# Fitting a nanobody to the sheet and loop of ribosomal protein bS6

A β-sheet with an exposed edge poses a double chemical problem. Its face mixes greasy side chains with charged ones, while its edge offers backbone groups whose hydrogen bonds demand precise geometry. Here a nanobody meets such a site on the small ribosomal subunit protein bS6 from Spirochaetia. Every structure and every effect on binding described here is a computed prediction, not a measurement.

Target sequence: MKNYELITILKESESVEETVNTVQEIIKRYNGQVSNQETWGRKNLNYARQDINTGSFHLFQCKMPAESVKEVARELKIQGGLLQFMIKAVA

Starting nanobody: QVQLVESGGGLVQAGGSLRLSCAASGFTSSDFHMAWFRRAPGKEREFVAAILRSRGSTFYTDSVKGRFTISRDHAKNTVSLQMNSLRPEDTAVYYCAALEPKPASPSGDGDIYWGQGTRVTVSA

Co-folded model of the target and the binder:
């Protein structure tokens, strides 16, 4: 079991709740545990906001077997609600 | 009031280097995840790099991995992007962003503060 940080960028037109739940289910399916989640929304709080097309950001702090990472990544690639994701091992 | 001011953009030949800087005011940047985005002419704003507030973990989009380095100077309250081995495809306006961490919720709301951007032009 290793610690990972997963950043997901969700499409604005998708149900954020459903997409976040799906990401959690994928992690659990491959023997992972989500220990913490943060939302890095898309609400622009300053005058310089130009475009909301950057999506909604979520951080998942999780533990999973190292061999599960490839399967989780494969499943995430096919999720229609994600623009992008990035996963990295943490010490 | 939260403000982000980017600097360090300019014209550079392919293969060259630039270092972008983002000065934060009105908040302590170590309390936020900090990120760089870019927008090429005629394209949507895209993610480039991020540095997380707690552990300083860094993330990069695939096209810049190994060439760009994001870093944070807590004493100066600045975030930097070192850009090496620049390519014409890196030509864009680069934006600094401060991403307020919030517990995940069904509404999915969180807050982003944007700078006004700095232009980088990479000539062939």

Numbering is sequential along each chain and follows no antibody scheme. In the starting model, binder Phe47 and Phe59 cover a hydrophobic patch that includes target Ile7, Ile9 and Met86. Binder His33, Leu52 and Leu99 surround target Trp40, and CDR3 follows the target's strand and loop from Gln37 to Asn46. Each trial mutates the working design, the best nanobody so far, and is compared with it.

## CDR3 along the strand, CDR2 on the sheet

In trial 1, p.Ala104Leu + p.Gly110Pro ranks about level with the start and is not kept. Leu104 rests on target Thr39, giving up alanine's packing and backbone hydrogen bond with target Gln37. Pro110 lies against target Thr39, Trp40 and Gly41 but lacks glycine's backbone bonds to Arg42 and Lys43. New packing may simply offset lost hydrogen bonds.

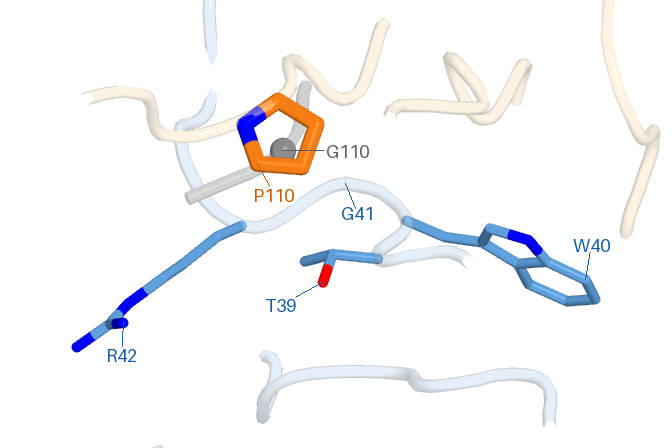
The p.Gly110Pro mutation, with the old residue in gray, the new in orange, and target Thr39, Trp40, Gly41 and Arg42 in blue. Throughout, dashed lines are the polar contacts of just the one model drawn; the description keeps to bonds found in a majority of the models.

Trial 2, p.Phe59Arg + p.Asp111Val, is strongly disfavored by the calculation. Binder Phe59 had covered target Glu5, Ile7, Met86, Ile87 and Lys88, and Asp111 had touched target Leu45. The mutant cannot be placed reliably. Arginine plausibly suits a greasy patch beside a lysine poorly, though the valine may contribute.

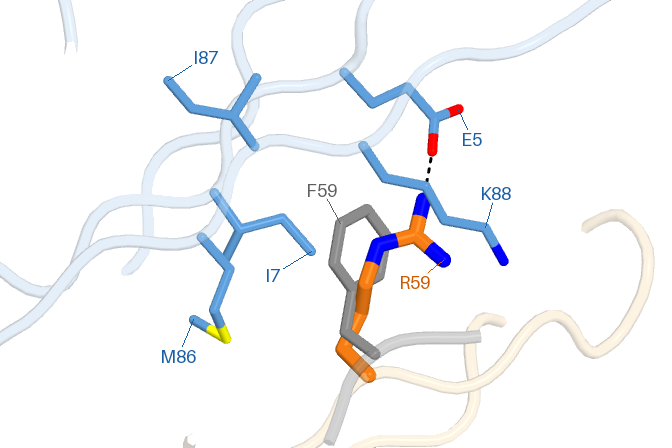
The p.Phe59Arg mutation with target Glu5, Ile7, Met86 and Lys88.

With p.Gly110Pro + p.Asp111Leu in trial 3, the modelled interaction gets stronger. Pro110 now packs along target Thr39 to Gly41 while retaining the backbone bonds to Arg42 and Lys43. Leu111 gives target Leu45 a nonpolar neighbor in place of an acid, and binder Glu100 gains a backbone bond to target Gly41. Proline may steady the loop, but neither mutation is tested alone. Both enter the working design.

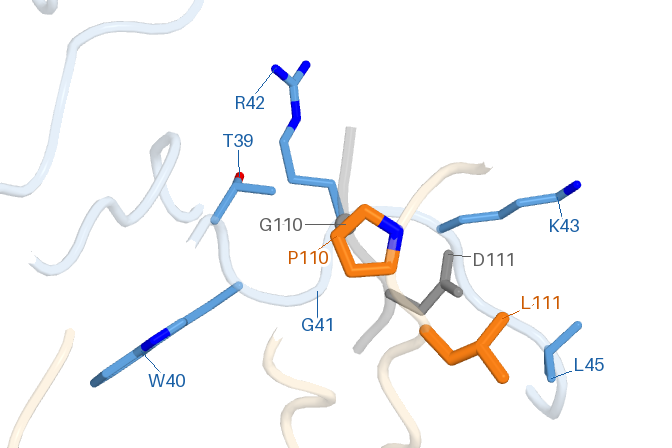
The p.Gly110Pro + p.Asp111Leu pair with target Thr39 to Lys43 and Leu45.

Trial 4, p.Pro101Asn + p.Pro110Gly, ranks lower. Binder residue 101 only grazes the target in either form. Gly110 bonds to the backbone of target Thr39 in place of proline's contacts, and the bond from binder Glu100 to target Gly41 disappears. Removing both prolines probably loosens CDR3.

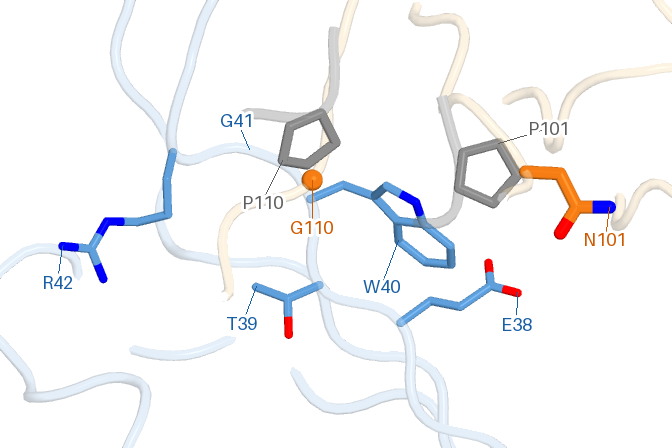
The p.Pro101Asn + p.Pro110Gly pair with target Glu38 to Arg42.

In trial 5, p.Asp109Tyr + p.Leu111Ile is computed to be unfavorable. Binder Asp109 had lain against target Lys43, and Leu111 against target Leu45. With no trustworthy model of the mutant, losing an acid near a basic loop and adding β-branching are only candidate explanations.

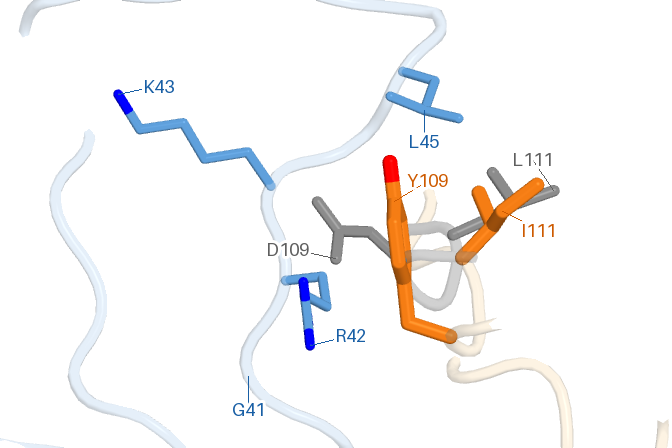
The p.Asp109Tyr + p.Leu111Ile pair with target Arg42, Lys43 and Leu45.

## Target Trp40 and the nearby helix

Trial 6, p.Leu52Thr + p.Ala104Leu, ranks higher, and both mutations are carried forward. Thr52 touches target Trp40, as leucine did. Leu104 reaches Glu17 and Val20 on the target's helix while its backbone still bonds to Gln37. Binder Ala50 also meets target Trp40, and binder Asp109 trades target Lys43 for a salt bridge with Arg42. Leu104 sat differently in trial 1, so its value may depend on its surroundings.

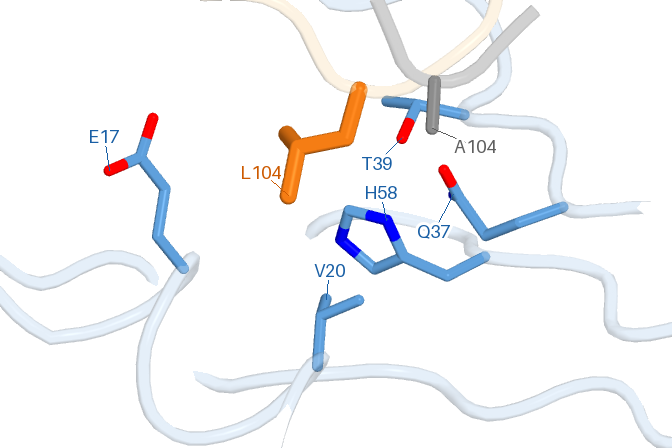
The p.Ala104Leu mutation with target Glu17, Val20 and Gln37.

For p.Pro110Leu + p.Ile112Val, trial 7, the modelled interaction gets much weaker. Binder Pro110 and Ile112 had together lined target Thr39 to Asn44, with backbone bonds to the loop. No dependable arrangement emerges, and this trial alone cannot separate the mutations.

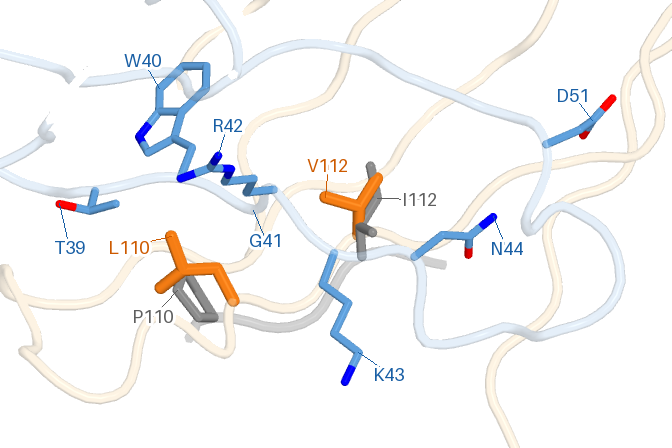
The p.Pro110Leu + p.Ile112Val pair with target Thr39 to Asn44.

Trial 8, p.Thr52Ile + p.Leu99Asn, ranks far lower. Both positions still touch target Trp40, but residue 99 loses target Gly41, and binder Leu104 loses its bond to target Gln37. Salt bridges gained elsewhere do not compensate. A polar amide may be a poor replacement for leucine beside the indole ring, although Ile52 could share the blame.

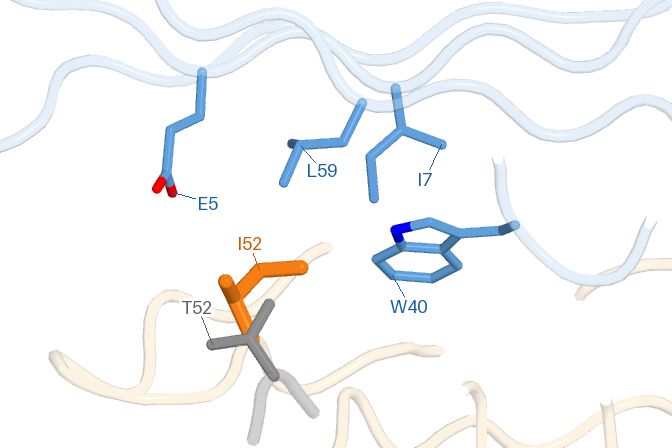
The p.Thr52Ile mutation with target Glu5, Ile7, Trp40 and Leu59.

## The CDR3 backbone and its neighbors

Trial 9, p.Ile112Val, leaves the ranking essentially unchanged, so isoleucine stays. Valine preserves the packing against target Gly41, Arg42 and Asn44 and the backbone bond to Lys43. This tolerance points to Leu110 as the likelier problem in trial 7.

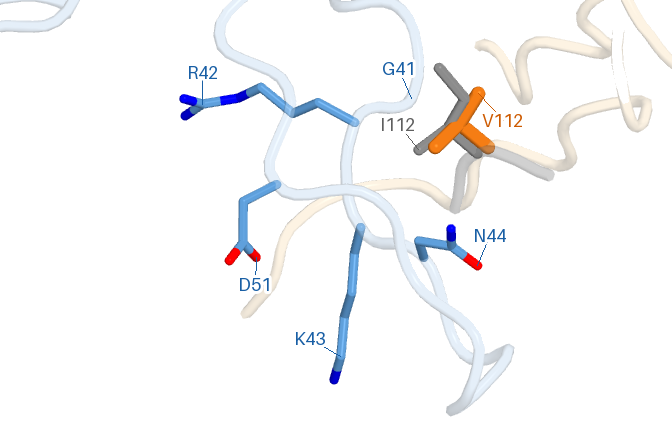
The p.Ile112Val mutation with target Gly41 to Asn44.

In trial 10, p.Pro101Ile is computed to be highly unfavorable. Proline had rested against target Glu38, and the isoleucine variant has no reliable placement. So large an effect from so modest a contact suggests that the ring mainly shapes CDR3.

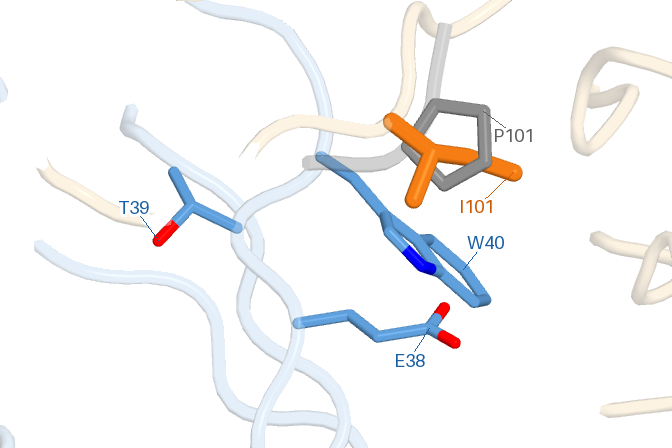
The p.Pro101Ile mutation with target Glu38, Thr39 and Trp40.

Trial 11, p.Glu100Met, ranks far lower. The backbone bond to target Gly41 is gone, and methionine merely brushes Thr39. Binder Ala50 also parts from target Trp40, and Leu104 from target Glu17. Since methionine has the same backbone groups, the glutamate side chain may help indirectly, by positioning the loop.

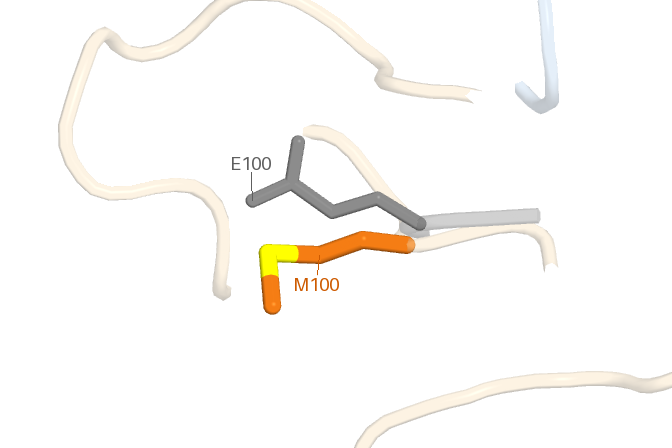
The p.Glu100Met mutation, with no target residue near enough to draw.

The pair in trial 12, p.Glu100Ser + p.Pro110Tyr, is heavily disfavored by the calculation. The original residues had made backbone bonds with target Gly41 to Lys43. Disturbing that pairing is a plausible cause, but the mutant complex is too uncertain to show it.

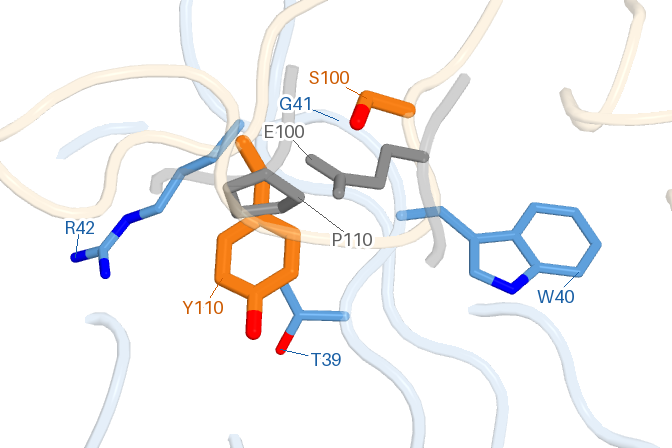
The p.Pro110Tyr + p.Glu100Ser pair with target Thr39 to Arg42.

With p.Ser57Thr + p.Leu99Thr in trial 13, the modelled interaction gets far weaker. Binder Ser57 had hydrogen-bonded to target Glu5, and Leu99 had covered target Trp40 and Gly41. The new contacts cannot be read with confidence. As in trial 8, residue 99 turns polar, though again alongside another mutation.

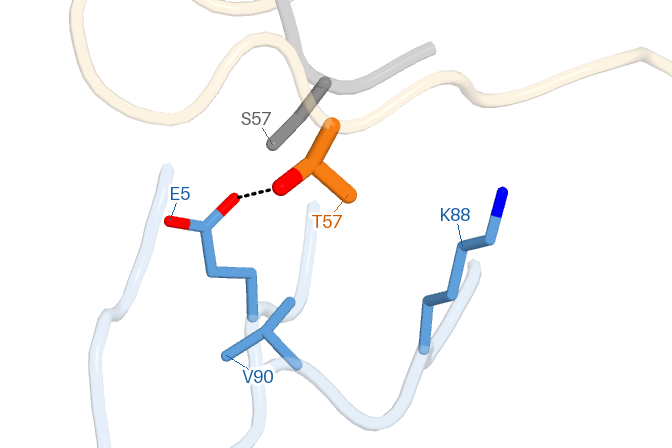
The p.Ser57Thr mutation with target Glu5, Lys88 and Val90.

Trial 14, p.Pro103Ser + p.Tyr113Ile, ranks much lower. Both original residues made only glancing contact, whereas Ser103 hydrogen-bonds to target Glu38 and Ile113 packs against target Leu45. However, binder His33 loses its bond to target Glu38, and Thr58 loses one to target Lys88. The local gains seem to cost the wider fit.

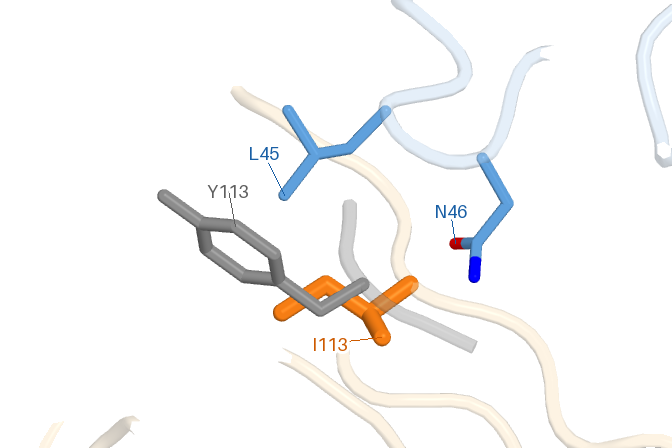
The p.Tyr113Ile mutation with target Leu45 and Asn46.

## The sheet face from target Trp40 to Lys88

In trial 15, p.His33Ala + p.Thr58Pro is favored by the calculation and joins the working design. Ala33 still touches target Trp40 but gives up histidine's hydrogen bonds to it and to Glu38. Pro58 keeps the backbone bond to target Lys88 without threonine's side-chain bond. Meanwhile, binder Arg53 regains a salt bridge with target Glu38, and Arg55 meets target Val90. A smaller residue 33 and a stiffer CDR2 may let the surfaces settle together.

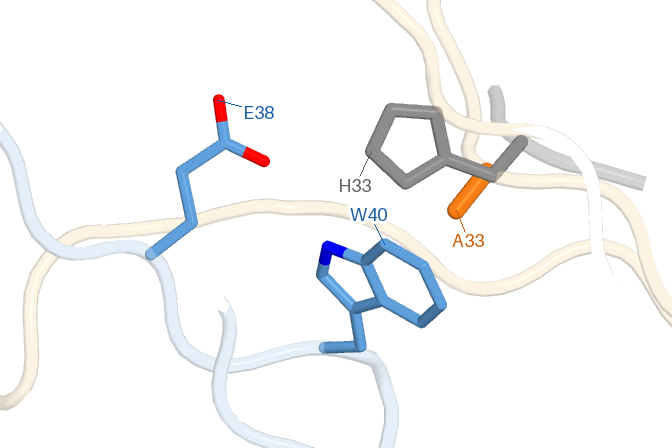
The p.His33Ala mutation with target Glu38 and Trp40.

Trial 16, p.Ala33Ile + p.Pro110Asp, is computed to be very unfavorable. Both original residues had touched target Trp40, and no credible complex results. Isoleucine may crowd the indole, while aspartate replaces proline's nonpolar ring with a charge.

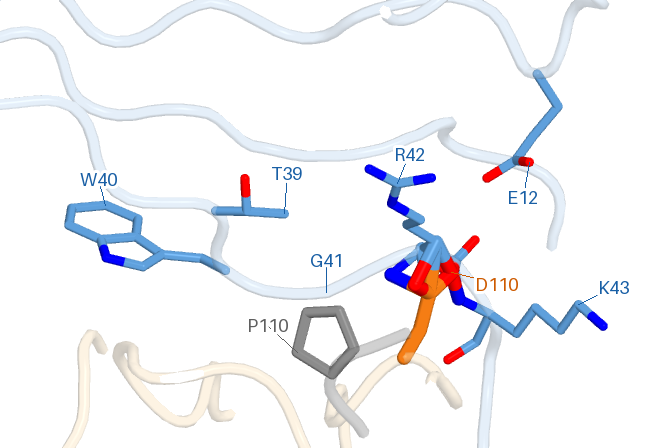
The p.Pro110Asp mutation with target Thr39 to Lys43.

In trial 17, p.Ala33Tyr + p.Leu99Phe ranks far lower. Alanine and leucine had both packed against target Trp40. The added aromatic rings may overfill that space, though the mutant's placement is too doubtful to confirm a clash.

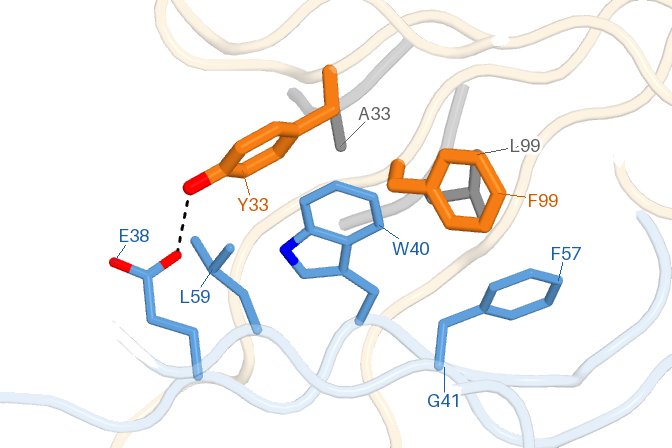
The p.Ala33Tyr + p.Leu99Phe pair with target Glu38, Trp40, Gly41 and Phe57.

Trial 18, p.Ser54Tyr + p.Glu100Ser, is strongly disfavored by the calculation. Binder Ser54 had only skimmed target Glu5 and Gln61, while Glu100 paired with target Gly41. No reliable structure explains the result, but it agrees with the other losses on replacing Glu100, leaving tyrosine's effect unknown.

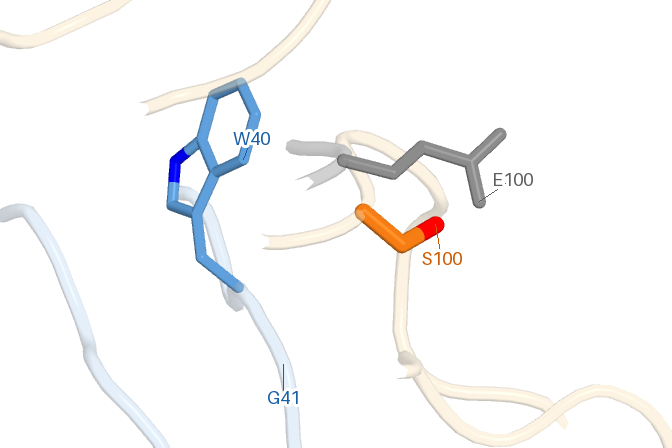
The p.Glu100Ser mutation with target Trp40 and Gly41.

With p.Ser57Thr in trial 19, the modelled interaction gets stronger, and the mutation is kept. Threonine preserves the hydrogen bond to target Glu5 and adds packing against Lys88 and Val90, presumably through its extra methyl group. This suggests that Thr99 drove the loss in trial 13, although the working design has since changed.

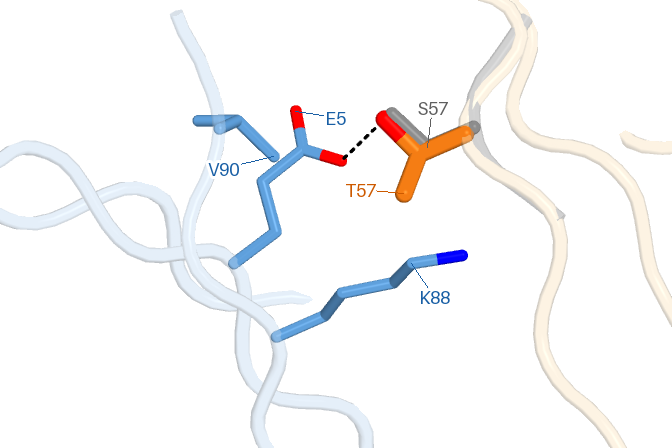
The p.Ser57Thr mutation with target Glu5, Lys88 and Val90.

## The whole interface

The best design carries p.His33Ala + p.Leu52Thr + p.Ser57Thr + p.Thr58Pro + p.Ala104Leu + p.Gly110Pro + p.Asp111Leu. It ranks far higher than the start, and its interface is predicted with confidence.

Final nanobody: QVQLVESGGGLVQAGGSLRLSCAASGFTSSDFAMAWFRRAPGKEREFVAAITRSRGTPFYTDSVKGRFTISRDHAKNTVSLQMNSLRPEDTAVYYCAALEPKPLSPSGDPLIYWGQGTRVTVSA

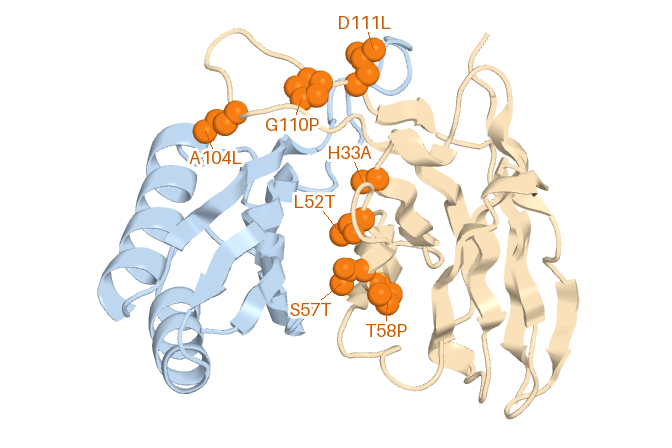
The final complex, with the target pale blue, the binder pale orange and side chains that differ from the start as orange spheres.

The predictions favor a CDR3 that pairs its backbone with target Thr39, Gly41, Arg42 and Lys43. Binder Glu100 and Pro101 have the clearest support, and Pro110 is backed by several paired trials. Leu104 and Leu111 add nonpolar contact with the target's helix and loop, though neither is tested alone, and position 112 accepts isoleucine or valine.

On the sheet, the favored design surrounds target Trp40 with small residues at binder positions 33, 50 and 52 and leucine at 99. It keeps Phe47 and Phe59 over the hydrophobic patch, and Arg53 and Arg55 opposite target Glu38 and Glu5. At binder position 57, threonine supplies both a hydroxyl and packing.

The calculations argue against replacing Glu100 or the CDR3 prolines tested. Less certainly, because the mutations come in pairs, they discourage polar or aromatic residues at 99, bulk at 33 and positive charge at 59. Added contact tends to be favored where the backbone pairing and the fit around target Trp40 survive.